# Fitting a minibinder to an acyl-CoA thioesterase

How can a small protein grip a surface that mixes greasy side chains, charged groups and strand backbone? It must cover the nonpolar parts without depriving polar groups of partners. That is the problem at this site on an acyl-CoA thioesterase from a Bacteroidota bacterium.

Target sequence: MNPYRHKTPIQIRFKDIDKLGHVNNANHVTYFELARVDYFHALTTDGIKIDWINEGVILAKIEMEYKQPILLEDKLFVYTWVSRMGSKSFDMSCSIVRMIDGVEVEAAKGLAIVVCFNYKTNQSIAIPERWKVKMLGS

Starting binder, 80 residues: GPPIFYVIPFKENGKTLAVVLGPKDGENFDEELVKEIAEAMEDGITTDFDEDSEEYKQYIEALEQMAEELDMDFKIIDLN

Predicted structure:
């Protein structure tokens, strides 16, 4: 199956820009986080709220590979998808892309390990089955 | 919204540490909770920095900026 690939537009802010005119690398992490939140909204359809207390998530790891600078004027998108599925955790991968003359150019790649967690019991839990249906695509 | 925590384990100079981001007005972080989360990752901690490396400094600065953007508390916890 092809995993569900989600596209999130990102608003670059003036405060994101360093002295060299580039988006500071710290902001790539924030863009990925915003895209992960957007991804989770897409898992829940028809206005069903996510029960973040009993079926919550914790970011357990994040890695970024920076390939080229991002500029203030860029039209920016983040693609996210599940790239590995474990028992109580899954990997989310991202591609941060610049739109240059109608062509998407990858500026960065990211990986996050997400742990499923019950905040009432303070225990890790299995990935909710209803999430897997969309995560796995097709 | 729901309470949100980020737990990011890593290694520095042979020590296992975790950056923890949490709500400013929320409950305190618990070392046992952080260890439970790290164990649930199931793949070991692969981010490993040399002592005082530039890569380590940049990594920590990025996470501090993330905490600032999200209006969250930032802490580093020793898990050894």
């Amino acid at each position: 199956m092809n995993p569900y690939r989600h596209k999130t537009p990102i608003q670059i802010r003036f405060k994101d820009i360093d002295k060299l005119g580039h988006v500071n690398n710290a902001n790539h992490v924030t863009y990925f986080e915003l895209a992960r939140v957007d991804y989770f909204h897409a898992l829940t359809t028809d206005g069903i709220k996510i029960d973040w207390i009993n079926e919550g998530v914790i970011l357990a790891k994040i890695e970024m590979e920076y390939k080229q600078p991002i500029l203030l004027e860029d039209k920016l998108f983040v693609y996210t998808w599940v790239s590995r599925m474990g028992s109580k955790s899954f990997d989310m991968s991202c591609s941060i892309v610049r739109m240059i003359d109608g062509v998407e150019v990858e500026a960065a790649k990211g990986l996050a390990i997400v742990v499923c967690f019950n905040y009432k019991t303070n225990q890790s839990i299995a990935i909710p089955e209803r999430w897997k249906v969309k995560m796995l695509g097709s | 919204g729901p309470p949100i925590f980020y737990v990011i384990p890593f290694k520095e100079n042979g020590k296992t540490l975790a950056v923890v981001l949490g709500p400013k007005d929320g409950e305190n972080f618990d070392e046992e909770l952080v260890k439970e989360i790290a164990e649930a990752m199931e793949d070991g901690i692969t981010t490993d920095f040399d002592e005082d490396s530039e890569e380590y400094k940049q990594y920590i600065e990025a996470l501090e900026q993330m905490a600032e953007e999200l209006d969250m508390d930032f802490k580093i916890i020793d898990l050894n």

The structures here are computed, not measured, so every binding effect is a prediction. Each round alters the template, meaning the best binder so far.

## p.Tyr59Phe

Could p.Tyr59Phe weaken the interaction with the target? Unlikely; it is predicted to strengthen it. The starting binder has no dependable placement on the target, and Phe59, in the binder's second helix, makes no lasting contact with it. Removing the hydroxyl may help the binder's own packing, but the contacts cannot say. Phe59 joins the template.

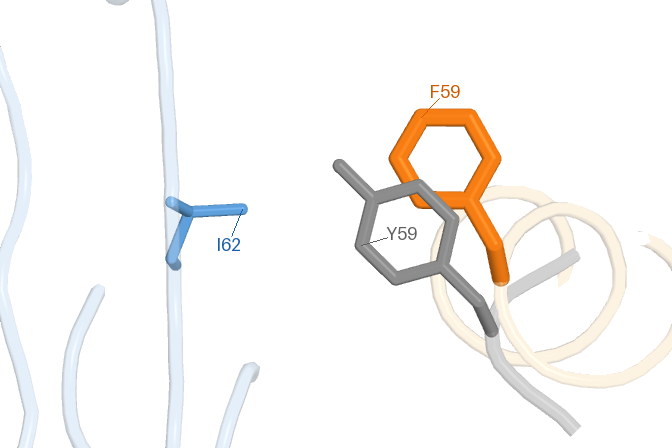
Binder p.Tyr59Phe and target Ile62, with the old side chain gray, the new one orange and target residues blue. Throughout, dashed lines are the polar contacts of just the one model drawn; the text counts only contacts that most of the models share.

## p.Pro3Ser

How does p.Pro3Ser compare with the template? It probably underperforms it by far. Pro3, in the binder's opening loop, rests against target Trp52; with serine, the model cannot place the binder reliably. Proline's rigid, nonpolar ring likely suits the indole better than a flexible, polar residue does. Pro3 stays.

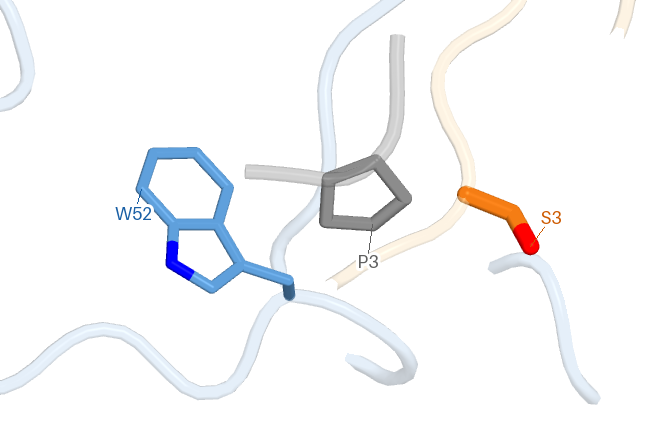
p.Pro3Ser overlaid on the earlier pose, with target Trp52.

## p.Tyr6Asp

How does p.Tyr6Asp fare? Far worse, by prediction. Tyr6, on the binder's first strand, hydrogen-bonds to target Glu33 and lies against both it and target Leu59. The variant has no trustworthy pose, plausibly because aspartate gives up the ring and brings negative charge toward a glutamate. Tyr6 is kept.

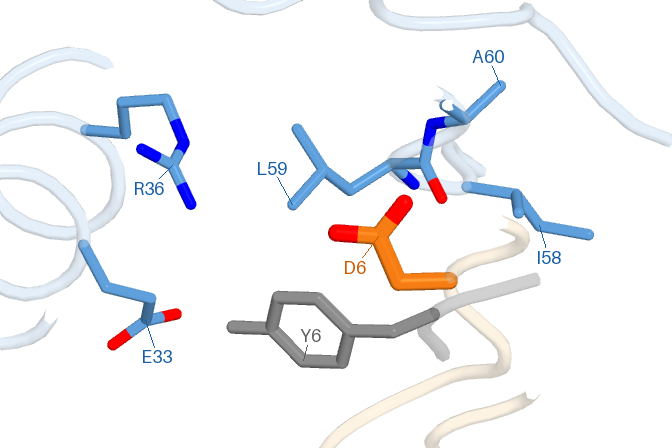
p.Tyr6Asp overlaid on the earlier pose, with target Glu33, Arg36 and Leu59.

## p.Glu42Ala

How does binding shift, if at all, with p.Glu42Ala? It is predicted to shift sharply downward. Binder loop residue Glu42 hydrogen-bonds to the backbone of target Ser87. A methyl group cannot replace that bond, which may be why the docking becomes uncertain. The template is unchanged.

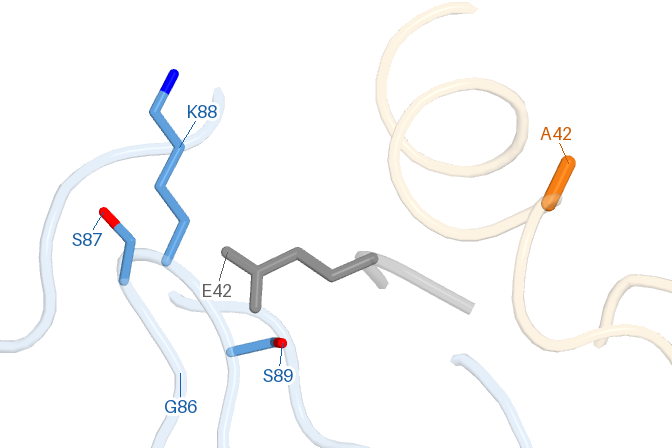
p.Glu42Ala overlaid on the earlier pose, with target Gly86 through Ser89.

## p.Val7Thr

What verdict describes the predicted effect of p.Val7Thr? Decline, and a steep one. Binder Val7 leans on target Ile58 and pairs its strand backbone with target Leu59. Threonine has nearly the same shape, yet yields no convincing pose; its hydroxyl probably sits poorly against isoleucine. Val7 remains.

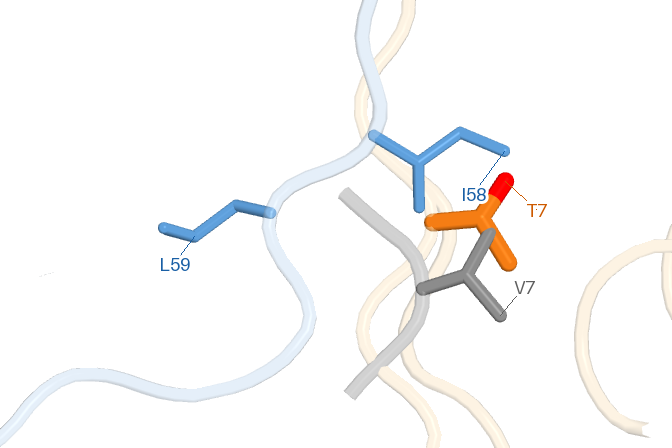
p.Val7Thr with target Ile58 and Leu59.

## p.Ala40Glu

Could p.Ala40Glu weaken the interaction? Yes, it likely weakens it greatly. Ala40, in the binder's first helix, touches target Val115 and hydrogen-bonds through its backbone to target Ser89. Glutamate leaves the placement unresolved, perhaps because a long, charged chain cannot fit where a methyl sits. It is discarded.

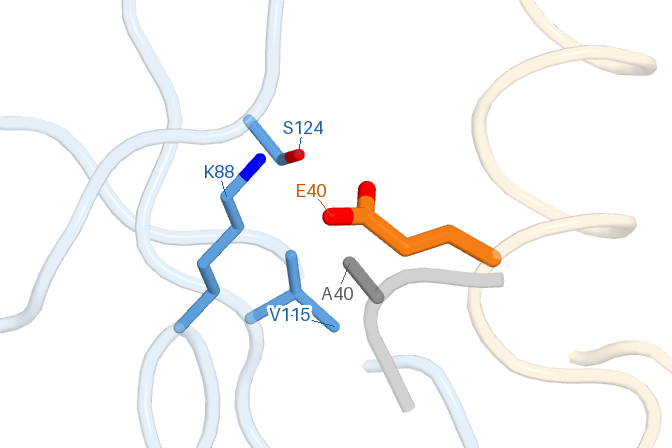
p.Ala40Glu overlaid on the earlier pose, with target Lys88, Val115 and Ser124.

## p.Thr47Ser

How does p.Thr47Ser measure up to the template? It probably outperforms it by a wide margin. Both residues, in a binder loop, only graze target Lys61. Elsewhere, binder Tyr6 gains a hydrogen bond to target Arg36, while binder Met41 loses its backbone bond to target Ser89. Dropping a methyl may let the binder settle differently, though the local contact offers no explanation. Ser47 is carried forward.

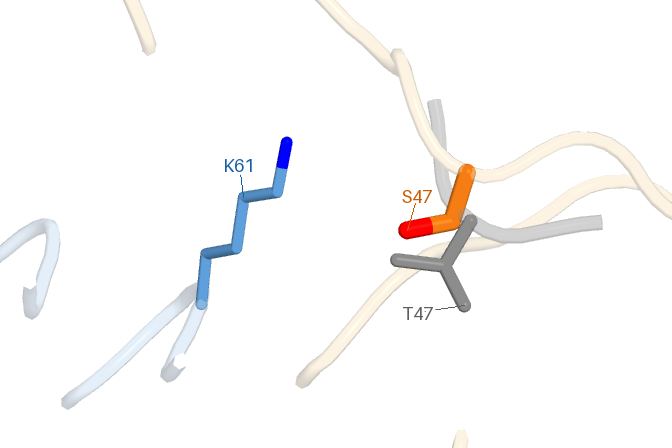
p.Thr47Ser with target Lys61.

## p.Pro2Trp and p.Phe5His

How do p.Pro2Trp and p.Phe5His fare together? Much worse, in the model. In the binder's opening loop, Trp2 meets target Val37 and Trp52, as proline does. His5 still touches target Tyr119, but its backbone now bonds to that residue in place of target Leu59. Binder Pro3 also leaves target Trp52, and binder Tyr6 loses its bond to target Arg36. The whole segment may be displaced, though neither substitution can be blamed alone. Both are dropped.

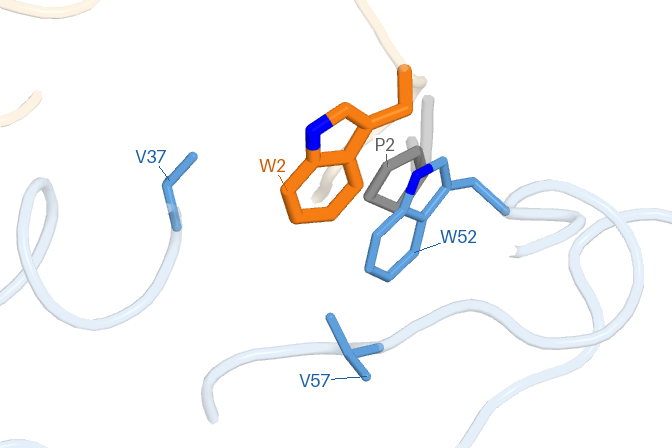
p.Pro2Trp with target Val37, Trp52 and Val57, the old binder overlaid on the new pose.

## p.Val7Ile

Which way does binding move, if at all, with p.Val7Ile? Steeply downward, the prediction says. Isoleucine keeps the binder strand's packing on target Ile58 and its backbone bond to target Leu59, so the contacts leave the loss unexplained. Together with threonine, it suggests that both size and polarity matter here. The template keeps valine.

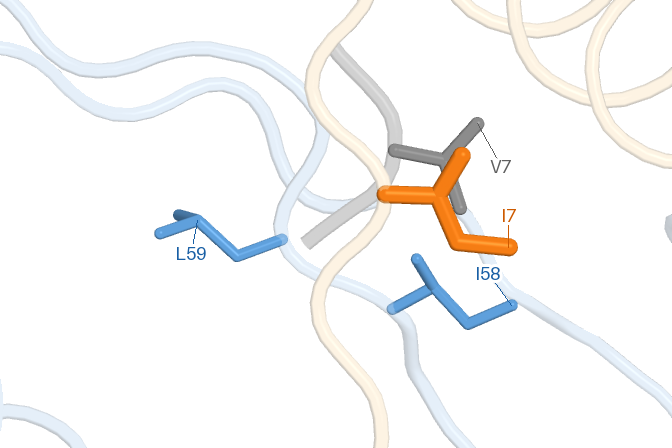
p.Val7Ile with target Ile58 and Leu59.

## p.Pro2Ile

What is expected of p.Pro2Ile? Decline, by a large margin. Like proline, Ile2 lies against target Val37 and Trp52. Since tryptophan also reaches those partners, proline's advantage may lie in restraining the binder's loop. Pro2 stays.

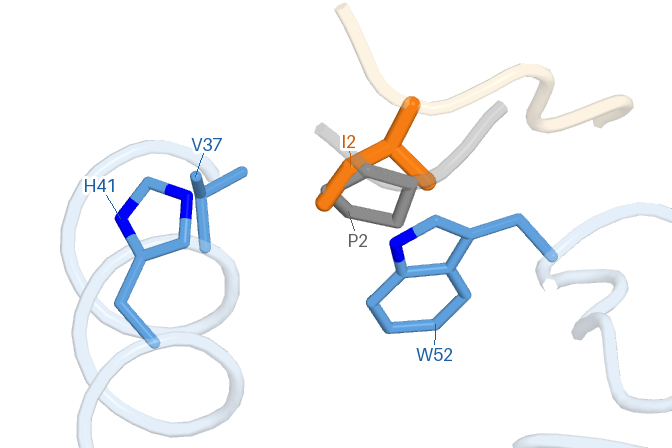
p.Pro2Ile with target Val37, His41 and Trp52.

## p.Ala40Gly

Might p.Ala40Gly weaken binding? Yes, it likely does, severely. Glycine removes the binder methyl that meets target Val115, and no reliable pose emerges. It also tends to loosen helices, which could disturb the backbone bond to target Ser89. With glutamate faring badly too, alanine seems the size that fits, and it is retained.

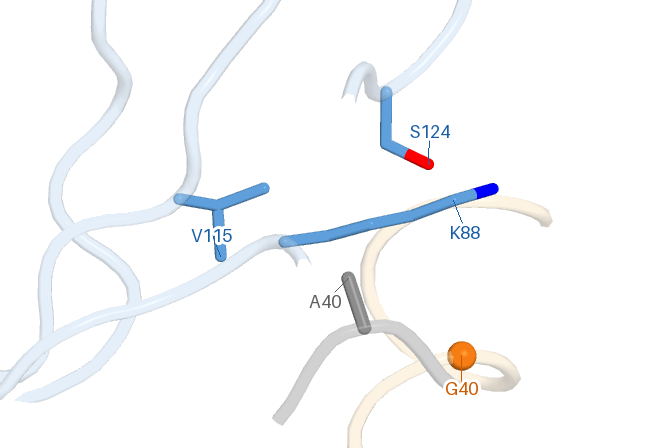
p.Ala40Gly overlaid on the earlier pose, with target Lys88, Val115 and Ser124.

## p.Phe5Ile and p.Pro9Ala

How does pairing p.Phe5Ile with p.Pro9Ala compare with the template? It probably falls far short. Binder Phe5 lies against target Tyr119 and shares a backbone bond with target Leu59, while binder Pro9, on the first strand, just brushes target Ala60. The variant's placement is uncertain. Losing either the aromatic ring or proline's stiffness could be responsible, and neither substitution is kept.

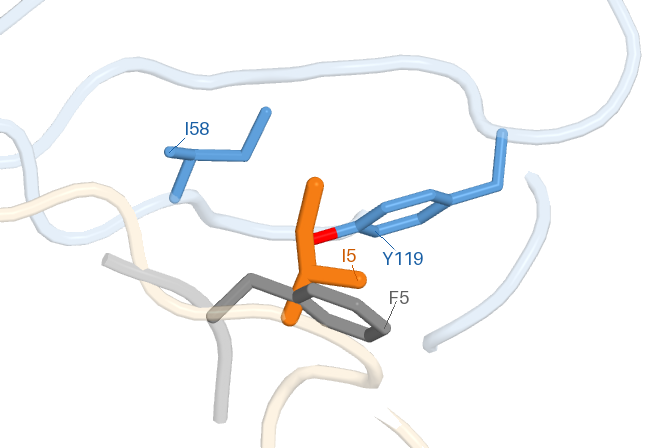
p.Phe5Ile with target Ile58 and Tyr119.

## p.Glu42Met

Briefly, how does p.Glu42Met fare? It is predicted to fare far worse. Binder Glu42 now lies against target Arg84 and Gly86, besides bonding to the target's Ser87 backbone. Methionine has similar reach but, like alanine, gives no credible pose, suggesting that the carboxylate matters more than length. Methionine is set aside.

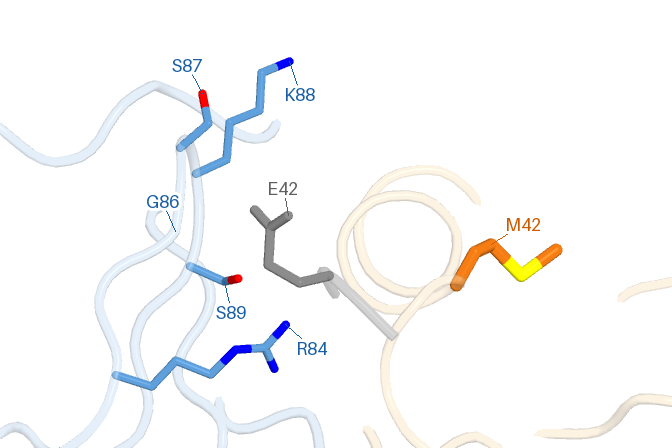
p.Glu42Met overlaid on the earlier pose, with target Arg84, Gly86 and Ser87.

## p.Glu36Arg

Does binding shift with p.Glu36Arg? It is expected to drop sharply. Glu36, in the binder's first helix, nestles against target Ser124 and hydrogen-bonds to both its side chain and backbone. With arginine the model finds no settled arrangement, probably because a bulky donor has replaced an acceptor. Glu36 remains.

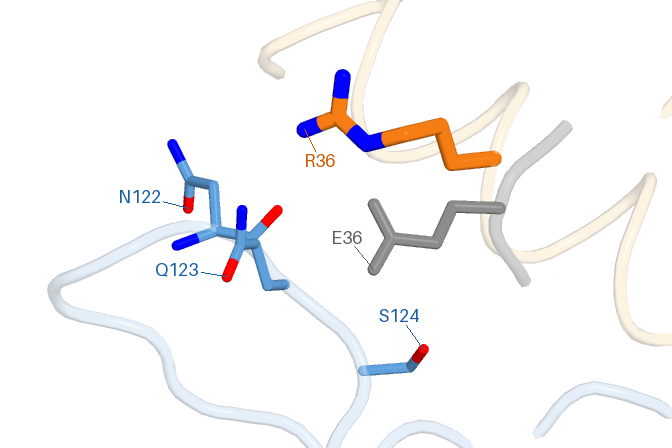
p.Glu36Arg overlaid on the earlier pose, with target Asn122, Gln123 and Ser124.

## p.Ser47Glu

Which word sums up the modelled effect of p.Ser47Glu? Decline, and a major one. Binder Ser47 only skims target Lys61. Glutamate might seem a natural partner for lysine, yet the pose becomes unreliable. Since serine also beats threonine, this loop may need a small residue. Ser47 stays.

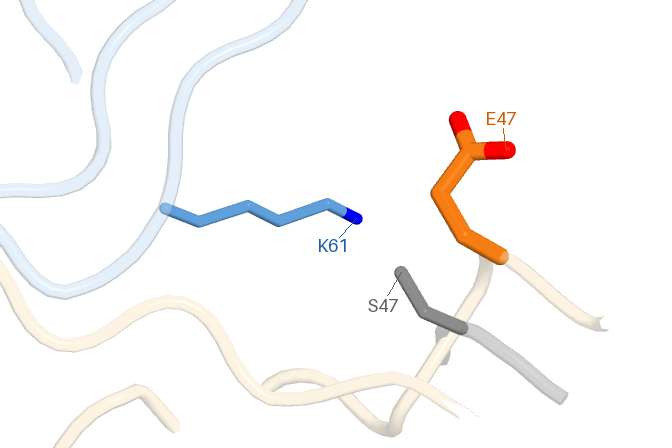
p.Ser47Glu with target Lys61.

## p.Gly26Asn and p.Glu42Asp

Could p.Gly26Asn with p.Glu42Asp weaken the interaction? Unlikely; they are predicted to strengthen it greatly. Binder loop position 26 has no persistent target contact before or after. Asp42 keeps the negative charge but gives up the bond to target Ser87, only lightly touching target Arg84, Gly86, Ser87 and Ser89. Meanwhile, binder Met66 gains packing on target Thr30. The binder may seat itself differently, but neither substitution can take sole credit. Both enter the template.

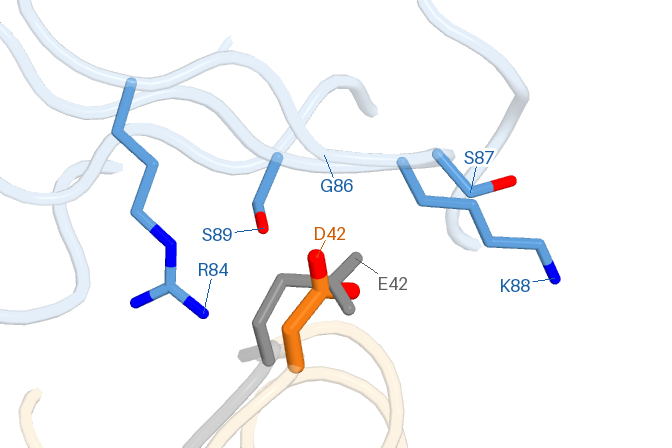
p.Glu42Asp with target Arg84, Gly86, Ser87 and Ser89.

## p.Ile37Leu

How does p.Ile37Leu stand against the template? It probably does far worse. From the binder's first helix, Ile37 fits against target Ile58, Ala60, Val115 and Phe117. Leucine is equally large but branches farther from the backbone, and it gives no dependable pose, so this patch appears sensitive to shape. Ile37 is kept.

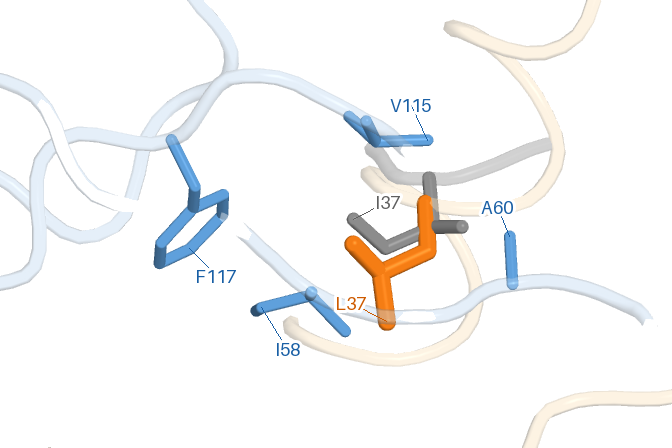
p.Ile37Leu with target Ile58, Ala60, Val115 and Phe117.

## The resulting binder

The best design carries p.Gly26Asn, p.Glu42Asp, p.Thr47Ser and p.Tyr59Phe. It is predicted to bind far better than the starting binder, with a confidently modelled interface.

Final sequence: GPPIFYVIPFKENGKTLAVVLGPKDNENFDEELVKEIAEAMDDGITSDFDEDSEEYKQFIEALEQMAEELDMDFKIIDLN

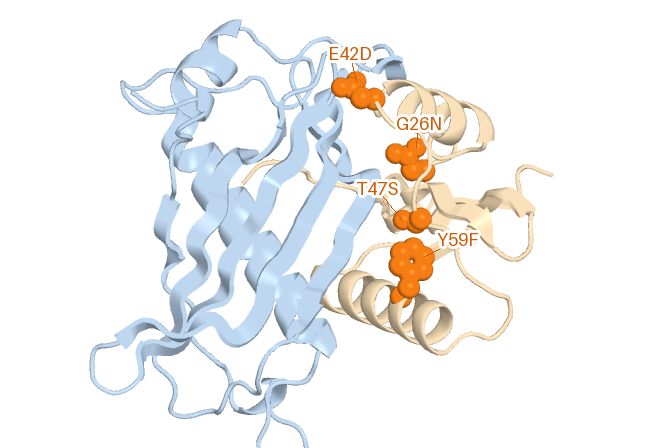
The final complex, with the target pale blue, the binder pale orange and the substituted side chains as orange spheres.

## What this target wants

The predictions favor a binder whose Phe5 and Val7 pair their backbone with target Leu59, with snug nonpolar packing around them. Binder prolines 2 and 3 cover target Trp52, and aromatic Tyr6 hydrogen-bonds to target Glu33 and Arg36. In the binder's first helix, Ile37 supplies the branched shape for the patch around target Ile58 and Phe117, Ala40 a methyl for target Val115, and Glu36 an acceptor for target Ser124.

Nearby, the models prefer an acid at binder position 42 and a small serine at 47. They also show salt bridges from binder Asp43 to target Arg84 and from binder Glu69 to target Arg13 and Lys15, with binder Met66 against the target's helix at Val29, Thr30 and Glu33, though no round varies these three binder residues.

The predictions argue against replacing those prolines, putting an acid at binder position 6, 40 or 47, or reversing the charge at 36. Even near matches fare poorly at binder positions 7 and 37, while the favored substitutions are all modest changes at residues that end up with little or no direct target contact.